The target is fructose PTS transporter subunit IIA from Lachnospiraceae.

Target sequence: MLPMINRNCMIRENEPLNKAEIIEKMVNVFHTEGYLNDRDLFHKDILAREEVFSTYIGYGIGLPHGKSDAVKDAGIAVAKLKHPVTWNEASGESVDLILMIAVKAGEGNDLHLQVISKLSRLLMHEDFRDQLKNGDLDELHAVLTEKLS

Starting nanobody (VHH), numbered sequentially along the chain: QVQLVESGGGLVQAGGSLRLSCAASGRTSGLKEVGWFRQAQGKEREFVATISWSGGRTYYTNSVKGRFTISRDDATNTVYLQMNSLKPEDTAIYYCAAALMNLPDAKEFLVLAHYWGQGTQVTVSS

A model of the two together, with the target as the first chain:
Amino acid sequence: MLPMINRNCMIRENEPLNKAEIIEKMVNVFHTEGYLNDRDLFHKDILAREEVFSTYIGYGIGLPHGKSDAVKDAGIAVAKLKHPVTWNEASGESVDLILMIAVKAGEGNDLHLQVISKLSRLLMHEDFRDQLKNGDLDELHAVLTEKLS
Amino acid sequence: QVQLVESGGGLVQAGGSLRLSCAASGRTSGLKEVGWFRQAQGKEREFVATISWSGGRTYYTNSVKGRFTISRDDATNTVYLQMNSLKPEDTAIYYCAAALMNLPDAKEFLVLAHYWGQGTQVTVSS
Repeated sequence: MLPMINRNCMIRENEPLNKAEIIEKMVNVFHTEGYLNDRDLFHKDILAREEVFSTYIGYGIGLPHGKSDAVKDAGIAVAKLKHPVTWNEASGESVDLILMIAVKAGEGNDLHLQVISKLSRLLMHEDFRDQLKNGDLDELHAVLTEKLS
Repeated sequence: QVQLVESGGGLVQAGGSLRLSCAASGRTSGLKEVGWFRQAQGKEREFVATISWSGGRTYYTNSVKGRFTISRDDATNTVYLQMNSLKPEDTAIYYCAAALMNLPDAKEFLVLAHYWGQGTQVTVSS
């Protein structure tokens, strides 16, 4: 069983991208690292959730997430963006940090809800946000492993 | 950084009315939605109603639609729940909750609401 927090699912993106492009890239990271049974289904499920309302959570942070039959193992992928990406089209709100959350369908709703809720509450703390945004990917991995293991 | 304080609960006979208040204080400029949840003894917390912080959009669970009205007073940063035609099954602790993002449904609101009040008891006697 793959770990929920995997350093190989954490990337820095230096090129300007749009929302669709960075979402696809992060879905591909999950797939390459073995988290998905069906890459296209997971991609579709993430986009479907985003279309209802943006997962912009404030502070330049996006939380795209999906409970999907396509997920083999639960995981969190992270992208740190040099060039902010518009995440809420209606408001123009943009992100420079994205945490994509994959949860296996048929797992209890409790695990999915627990992970998203815990991460959201942690993100309300400035020191936690600073660690994620200002640290390198090894530090980001260490912090997330400590807080969400 | 945001504090929510509920008030207005109490004991009322079936068919009666109560008005709950949720006063928001602190750094409220980032709020996007405020809502009411309730929890009856021995049951899970359930969604009642939400209002966008701008005050334009409201949404209600089916069991309260037509009986409850959520509203916001911009001047006082207070959200109200007017509860009419109360039934014994409305008996619960009512919680105010606030979110920093617009949310598509009650399930997401419950998960992503970051600020919660202490709750206020509503008891409807038959």

All structures and binding effects described here are computed predictions, and none has been measured.

Gly30Arg, in CDR1 of the binder, is predicted to make essentially no difference to binding. Neither the starting design nor this mutant settles into a reliable position on the target, so there are no contacts to compare. The starting design remains the parent, the best design so far and the one on which the next swaps are made.

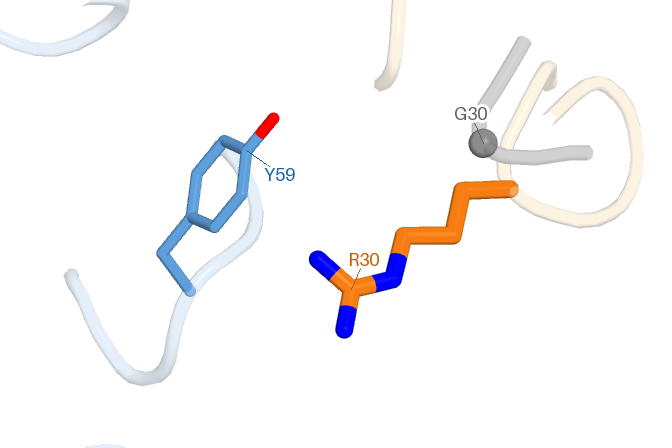
Gly30Arg is shown with target Tyr59, the old side chain in gray, the new one in orange and the target residue in blue. The close-ups each come from a single predicted structure, whose polar contacts are dashed; a bond that most other predictions lack is treated as absent in the text.

Once Lys107His+Val111Tyr is made in CDR3, the predicted interaction with the target is greatly strengthened. The binder now adopts a defined pose, in which its His107 hydrogen-bonds to target Lys67 and its Tyr111 rests against target Leu113 and Ile116. A broad aromatic ring plausibly covers these hydrophobic helix residues better than a short valine, but the swaps come together and neither can take the credit alone. This mutant becomes the parent.

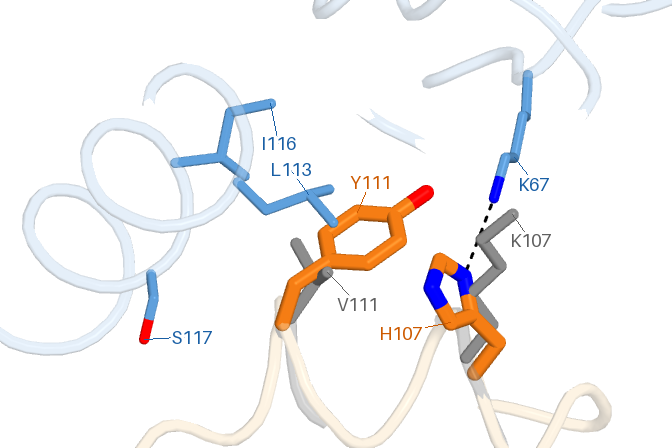
Val111Tyr and Lys107His are shown with target Lys67, Leu113, Ile116 and Ser117, with the old binder laid onto the new pose.

Met101Tyr+Leu103Trp+Pro104Glu, compared with the parent, produces far looser predicted binding. In the parent, binder Met101 nestles among target Thr55, Ile57, Leu63 and His65, binder Leu103 grazes target Arg49, and binder Pro104 lies against target Phe53. The mutant has no dependable pose. Two bulky rings and a new charge may be more than this stretch of CDR3 can accommodate, though their effects cannot be separated. The parent is kept.

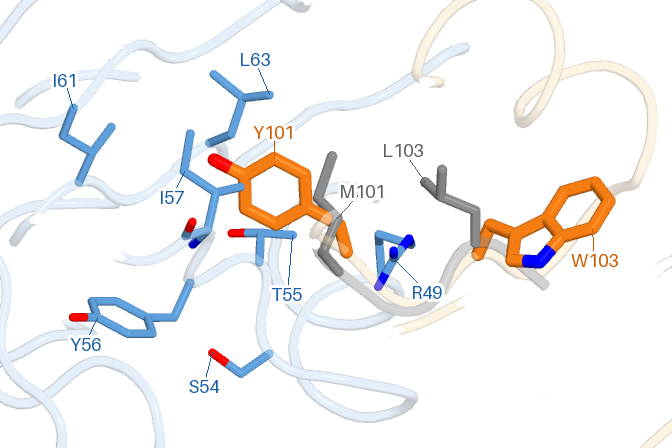
Met101Tyr and Leu103Trp are laid onto the parent's pose, near target Arg49, Thr55, Ile57 and Leu63.

Here Leu103Asp is examined alone. Predicted binding is sharply diminished by it. The leucine makes only glancing contact with target Arg49, and an aspartate might seem a natural partner for that positive charge, yet the binder loses its defined pose. One possible reason is that a carboxylate here gives up water without reaching a good salt-bridge geometry. The swap is dropped.

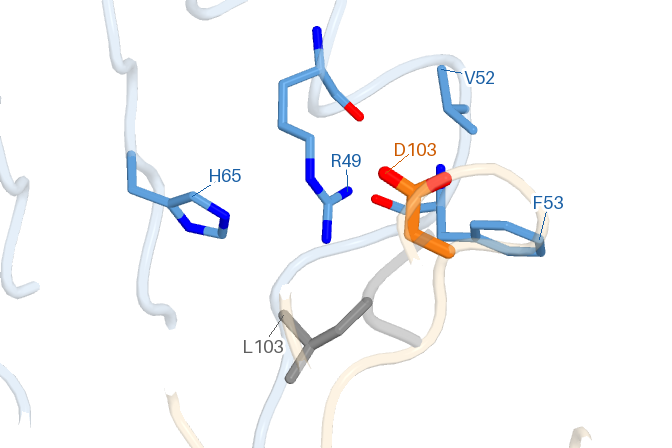
Leu103Asp is laid onto the parent's pose, with target Arg49, Val52, Phe53 and His65.

Leu103Ala is predicted to improve binding. The alanine itself only brushes target Arg49 and Phe53, but the pose shifts. Binder Lys32 gains a salt bridge to target Glu93, and binder Pro104 comes to rest on target Arg49 and Val52. An unfavorable approach between the negative charges of binder Glu44 and target Asp110 disappears. In exchange, binder Gln1 loses its hydrogen bond to the backbone of target Met124, and binder Leu100 loses its packing on that residue. The small, neutral side chain seems to help indirectly, by letting the binder seat differently. This mutant is the new parent.

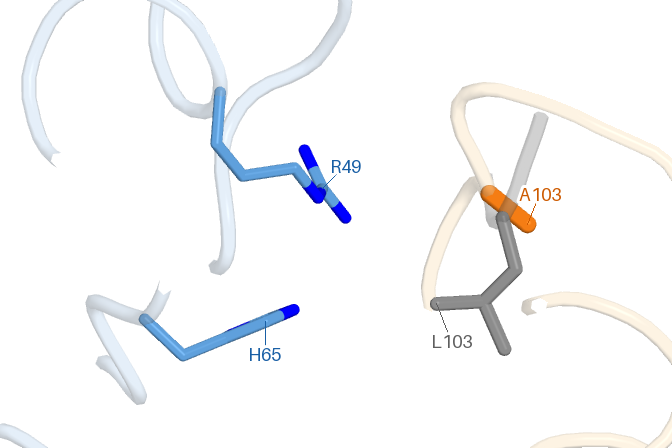
Leu103Ala is shown with target Arg49 and His65.

Once Ser54Arg+Pro104Ala is made, the modelled interaction stays about as it is in the parent. Binder position 54, in CDR2, has no persistent contact with the target as either serine or arginine. Binder Ala104 meets target Arg49 and Val52 just as the proline does, which suggests that a compact nonpolar group is enough there. Binder Glu108 stops packing against target His65, with no evident net cost. Neither swap is carried forward.

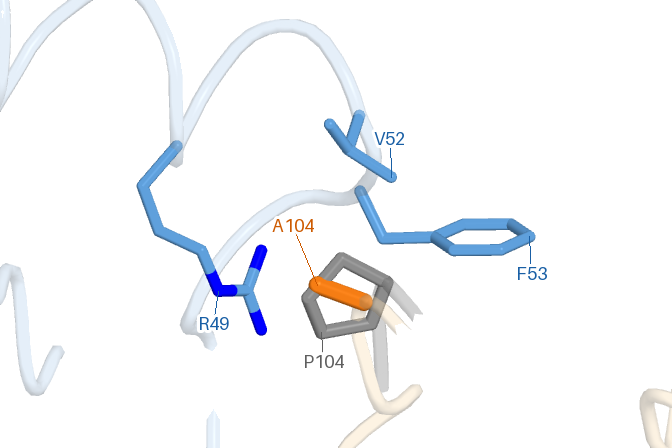
Pro104Ala is shown with target Arg49, Val52 and Phe53.

Tyr111Arg, compared with the parent, produces looser computed binding. The tyrosine hydrogen-bonds to target Asp110 and spreads across the helix formed by target Asp110, Leu113, Gln114 and Ser117. The arginine makes a salt bridge to Asp110 and keeps the backbone hydrogen bond to Ser117, but it packs only against Leu113. Binder Glu108 also loses its packing on target His65. The new charge pair apparently does not repay the lost coverage of the helix, and the parent keeps its tyrosine.

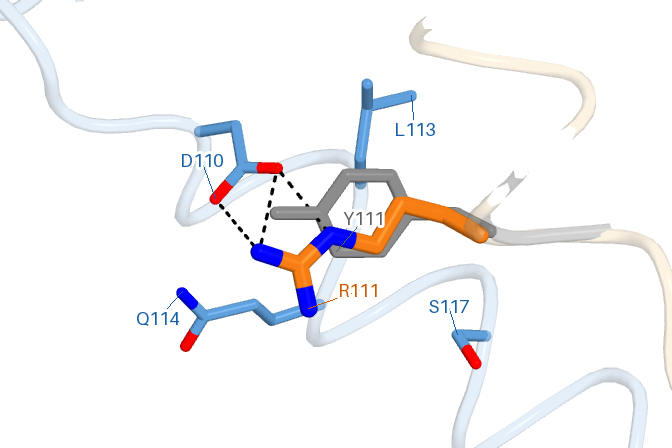
Tyr111Arg is shown with target Asp110, Leu113, Gln114 and Ser117.

Here Glu108Gly+Tyr111Arg is examined. Predicted binding is severely diminished, and no reliable pose remains. In the parent, binder Glu108 ties separate parts of the site together, with a salt bridge to target Arg49, a hydrogen bond to target His65, and packing against that histidine and target Leu113. Glycine can supply none of these side-chain contacts and also makes the loop more flexible. Since Tyr111Arg alone does less harm and keeps a pose, the additional damage points to the loss of Glu108. The parent stands.

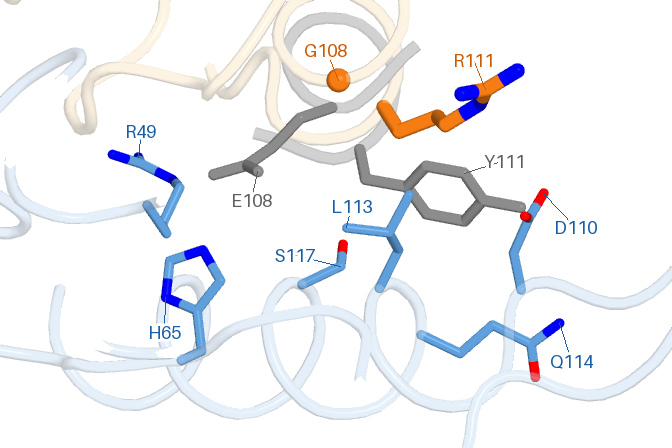
Tyr111Arg and Glu108Gly are laid onto the parent's pose, with target Arg49, His65, Asp110, Leu113, Gln114 and Ser117.

Met101Asn is expected to impair binding greatly. The parent's methionine fits against target Thr55, Ile57 and Leu63, a largely hydrophobic patch of loop residues, whereas the mutant cannot be placed on the target with confidence. Asparagine is shorter and polar, so it would be likely to leave the patch unfilled and bring an amide into nonpolar surroundings. This single swap marks Met101 as a likely anchor, and the methionine stays.

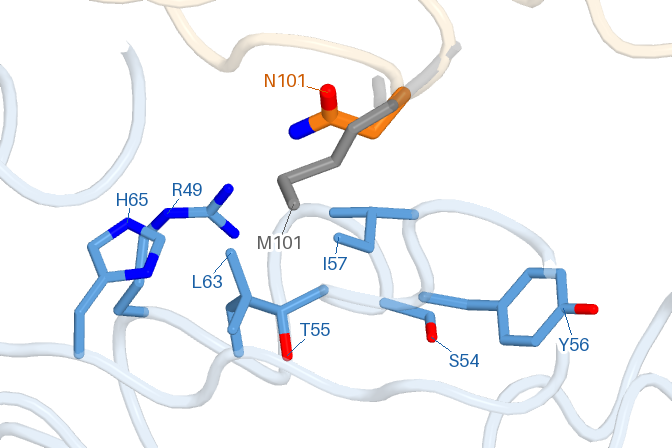
Met101Asn is shown among target residues including Thr55, Ile57, Leu63 and His65.

Once Lys32Gln+Ala103Met is made, the predicted interaction is badly undermined and the defined pose is lost. Glutamine lacks the charge that pairs binder Lys32 with target Glu93. Methionine puts a long side chain back where binder Ala103 skims target Arg49 and Phe53, and where trimming leucine helped. Either swap could be responsible, or both, and neither is retained.

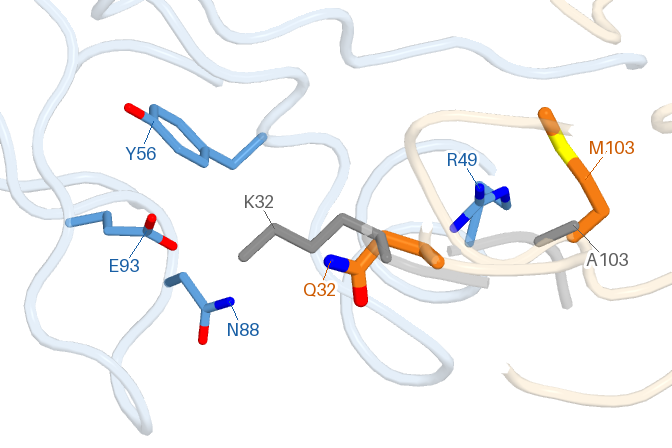
Lys32Gln and Ala103Met are shown with target Arg49, Tyr56, Asn88 and Glu93.

Leu100Trp, set against the parent, produces looser predicted binding. The leucine lightly touches target Tyr56 and Ile57, while the tryptophan presses on target Tyr59 and Met124. Binder Arg27 also gains a hydrogen bond to target Tyr59, and binder Glu108 loses its packing on target His65. These contacts do not readily explain the result, since Ser54Arg+Pro104Ala tolerates that same loss. Added contact is no guarantee of a better design, and the parent is unchanged.

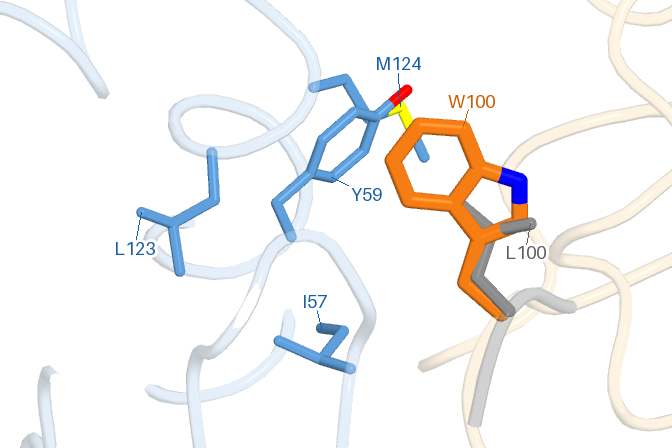
Leu100Trp is shown with target Ile57, Tyr59, Leu123 and Met124.

Here Tyr115Lys, at the end of CDR3, is examined. Modelled binding is diminished by it. The tyrosine leans on target Met124, but the lysine finds no lasting partner. Binder His114 next door loses its hydrogen bond to target Ser120 and its packing on target Arg121, and binder Glu108 no longer packs against target His65. Binder Leu100 picks up contact with Met124 without making up the difference. A charged side chain seems a poor match for the target methionine and may unsettle the neighboring histidine. The swap is discarded.

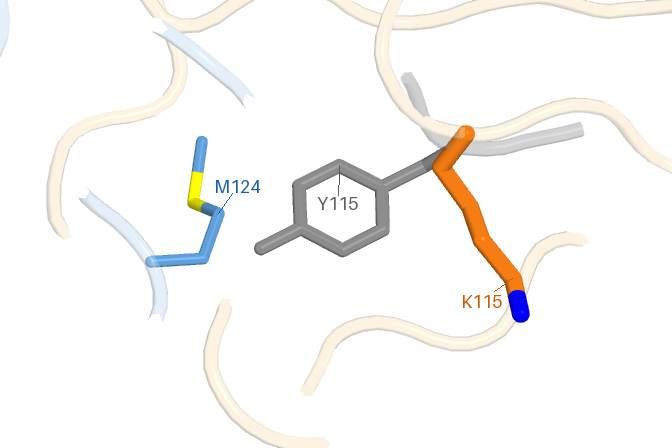
Tyr115Lys is shown with target Met124.

Ser52Ala+Arg57Thr+His107Thr is predicted to improve binding. Binder positions 52 and 57, in CDR2, lie against target Phe53 both before and after. In CDR3, binder His107 hydrogen-bonds to target Asp110 and packs against it and target Leu113, whereas Thr107 hardly reaches either. Binder Tyr111 loses its hydrogen bond to Asp110 as well. The contacts thin out and so do not account for the gain, although they suggest that these hydrogen bonds to target Asp110 are dispensable. All three swaps pass into the new parent, with the credit undivided.

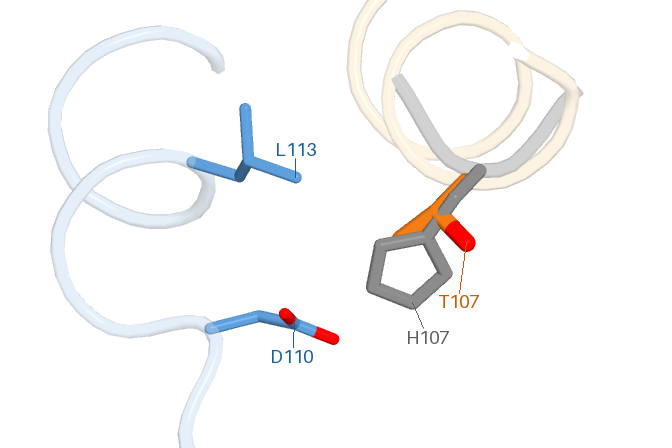
His107Thr is shown with target Asp110 and Leu113.

Once Leu100Asn+Pro104Arg+Tyr111Gly is made, the computed interaction is undermined. Binder Gly111 keeps the backbone hydrogen bond to target Ser117 but gives up all of the ring's packing along the helix. Binder Arg104 loses the proline's contact with target Val52 and brings a positive charge close to target Arg49. Elsewhere, binder Glu108 comes off target Leu113, and binder His114 loses its packing on target Ser117 and its hydrogen bond to target Ser120. New packing of binder Asn100 on target Met124 and of binder Leu112 on target Ile116 does not compensate. Lost coverage and charge repulsion are both plausible causes. The parent is kept.

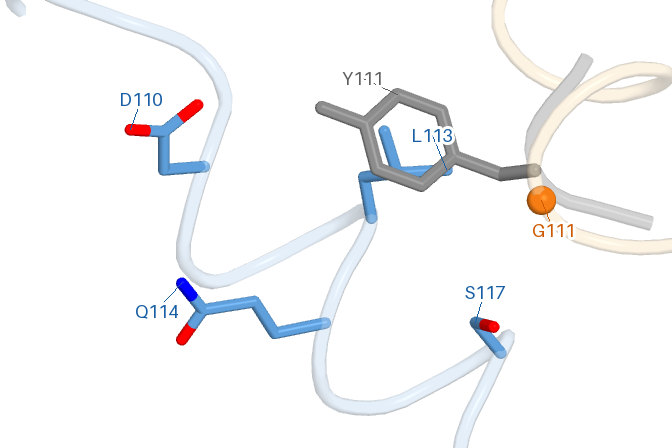
Tyr111Gly is shown with target Asp110, Leu113, Gln114 and Ser117.

Asn102Met+Tyr115Ile, compared with the parent, produces tighter predicted binding. Binder Met102 retains the asparagine's backbone hydrogen bond to target Arg49 and its contact with target Phe53, and binder Ile115 takes the tyrosine's place against target Met124. Binder His114 gains a hydrogen bond to the backbone of target Arg121, while binder Tyr111 stops packing against target Asp110. Both new side chains offer nonpolar surfaces to nonpolar partners, which may explain the gain, though their separate shares are unknown. This mutant becomes the parent.

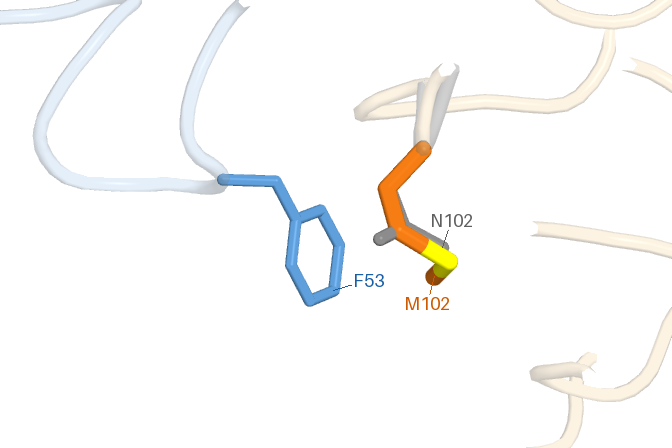
Asn102Met is shown with target Phe53.

Here Lys32Arg+Leu100Val+Pro104Ile is examined. Expected binding is diminished by it. Binder Arg32 preserves the salt bridge to target Glu93, and binder Ile104 still sits on target Arg49 and Val52. Binder Val100 packs against target Ile57, where the leucine only skims target Tyr56 through Tyr59 and Met124. The contacts offer no clear explanation, though two new beta-branched residues could alter the shape that CDR3 prefers. None of the swaps is adopted.

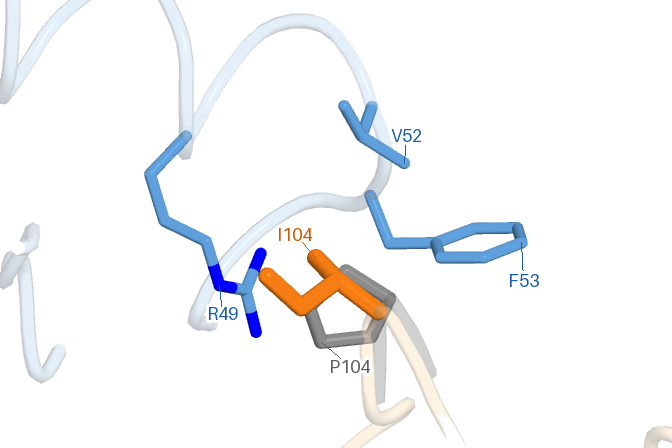
Pro104Ile is shown with target Arg49, Val52 and Phe53.

Thr57Ile+Met101Leu is expected to impair binding severely. Binder Ile57 makes fuller contact with target Phe53 than the threonine now does. Binder Leu101, however, holds only target Thr55 and loses the methionine's reach to target Ile57, Leu63 and His65. The CDR2 swap cannot be ruled out as a cause, but together with Met101Asn this suggests that position 101 needs a long, unbranched shape as well as hydrophobicity. The parent stands.

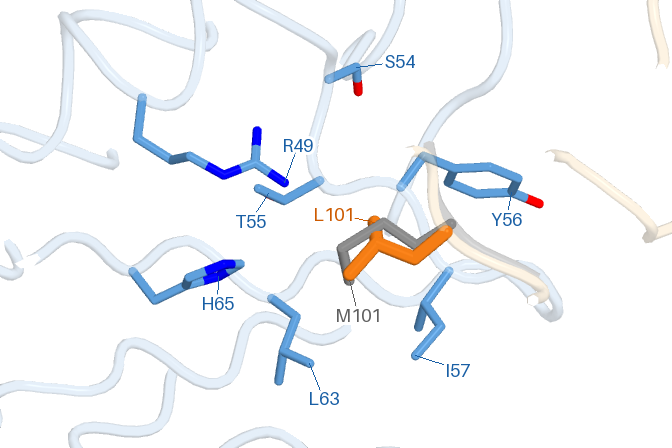
Met101Leu is shown among target residues including Thr55, Ile57, Leu63 and His65.

Once Pro104Phe+Leu112Asn is made, the predicted interaction is heavily undermined. Binder Phe104 keeps the proline's contact with target Val52 but not with target Arg49. Binder Leu112 brushes target Ile116 and Ser120, and the asparagine brushes only Ile116. Binder His114 also loses a hydrogen bond to target Arg121. The ring may be too large for its site, or the amide may be ill suited to the hydrophobic isoleucine beside it, and this mutant cannot distinguish the two. Both swaps are dropped.

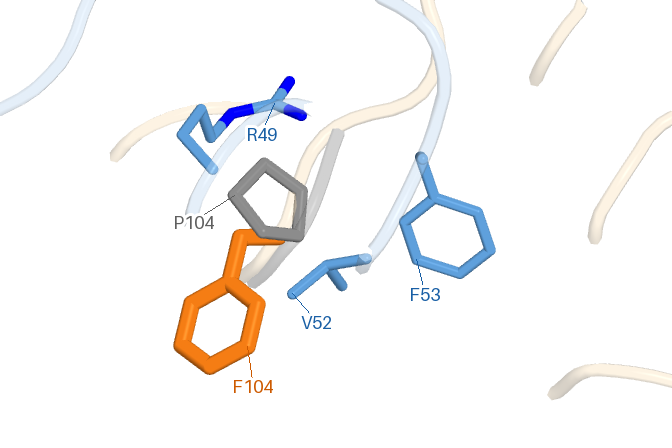
Pro104Phe is shown with target Arg49, Val52 and Phe53.

The best design overall is the parent established by Asn102Met+Tyr115Ile. It differs from the starting nanobody by Ser52Ala+Arg57Thr+Asn102Met+Leu103Ala+Lys107Thr+Val111Tyr+Tyr115Ile and is predicted to bind far better, with a confidently modelled interface.

Final sequence: QVQLVESGGGLVQAGGSLRLSCAASGRTSGLKEVGWFRQAQGKEREFVATIAWSGGTTYYTNSVKGRFTISRDDATNTVYLQMNSLKPEDTAIYYCAAALMMAPDATEFLYLAHIWGQGTQVTVSS

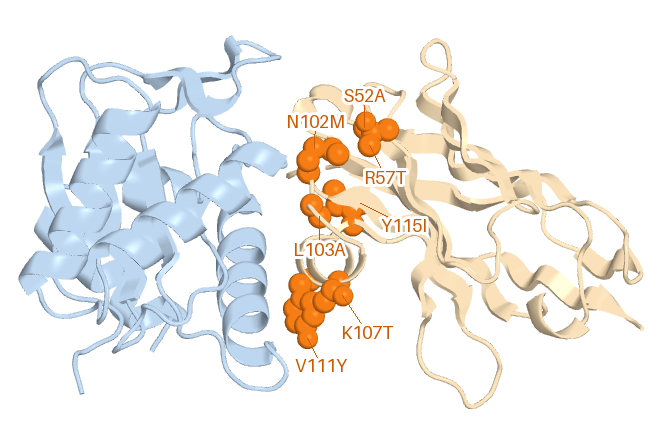
The whole final complex is shown with the target in pale blue, the binder in pale orange and the side chains that differ from the start as orange spheres.

The predictions favor a binder whose CDR3 carries the interface, spanning the target's loop patch around Ile57 and its helical face from Leu113 to Met124. The clearest preferences in the binder are a long, flexible methionine at 101 for that patch, a glutamate at 108 to link target Arg49 and His65, and a tyrosine at 111 to cover target Leu113, Gln114 and Ser117. Binder His114, never itself swapped, hydrogen-bonds to target Ser117, Ser120 and Arg121, and appears best supported by a hydrophobic residue at 115 against target Met124. A nonpolar side chain at binder 102 for target Phe53 and a positive charge at binder 32 for target Glu93 complete the modelled interface, though neither is tested alone.

The predictions also favor keeping binder 103 small and uncharged, as alanine, and 104 compact, as proline or alanine. They disfavor a short polar residue at 101, aspartate at 103, tryptophan at 100, and a positive charge in place of the packing side chains at 111 or 115. Bulky or charged residues at 104 also look unpromising, on the evidence of combined swaps only. On this target, a well-fitting side chain tends to do more for predicted binding than extra bulk or an added charge beside an opposite one.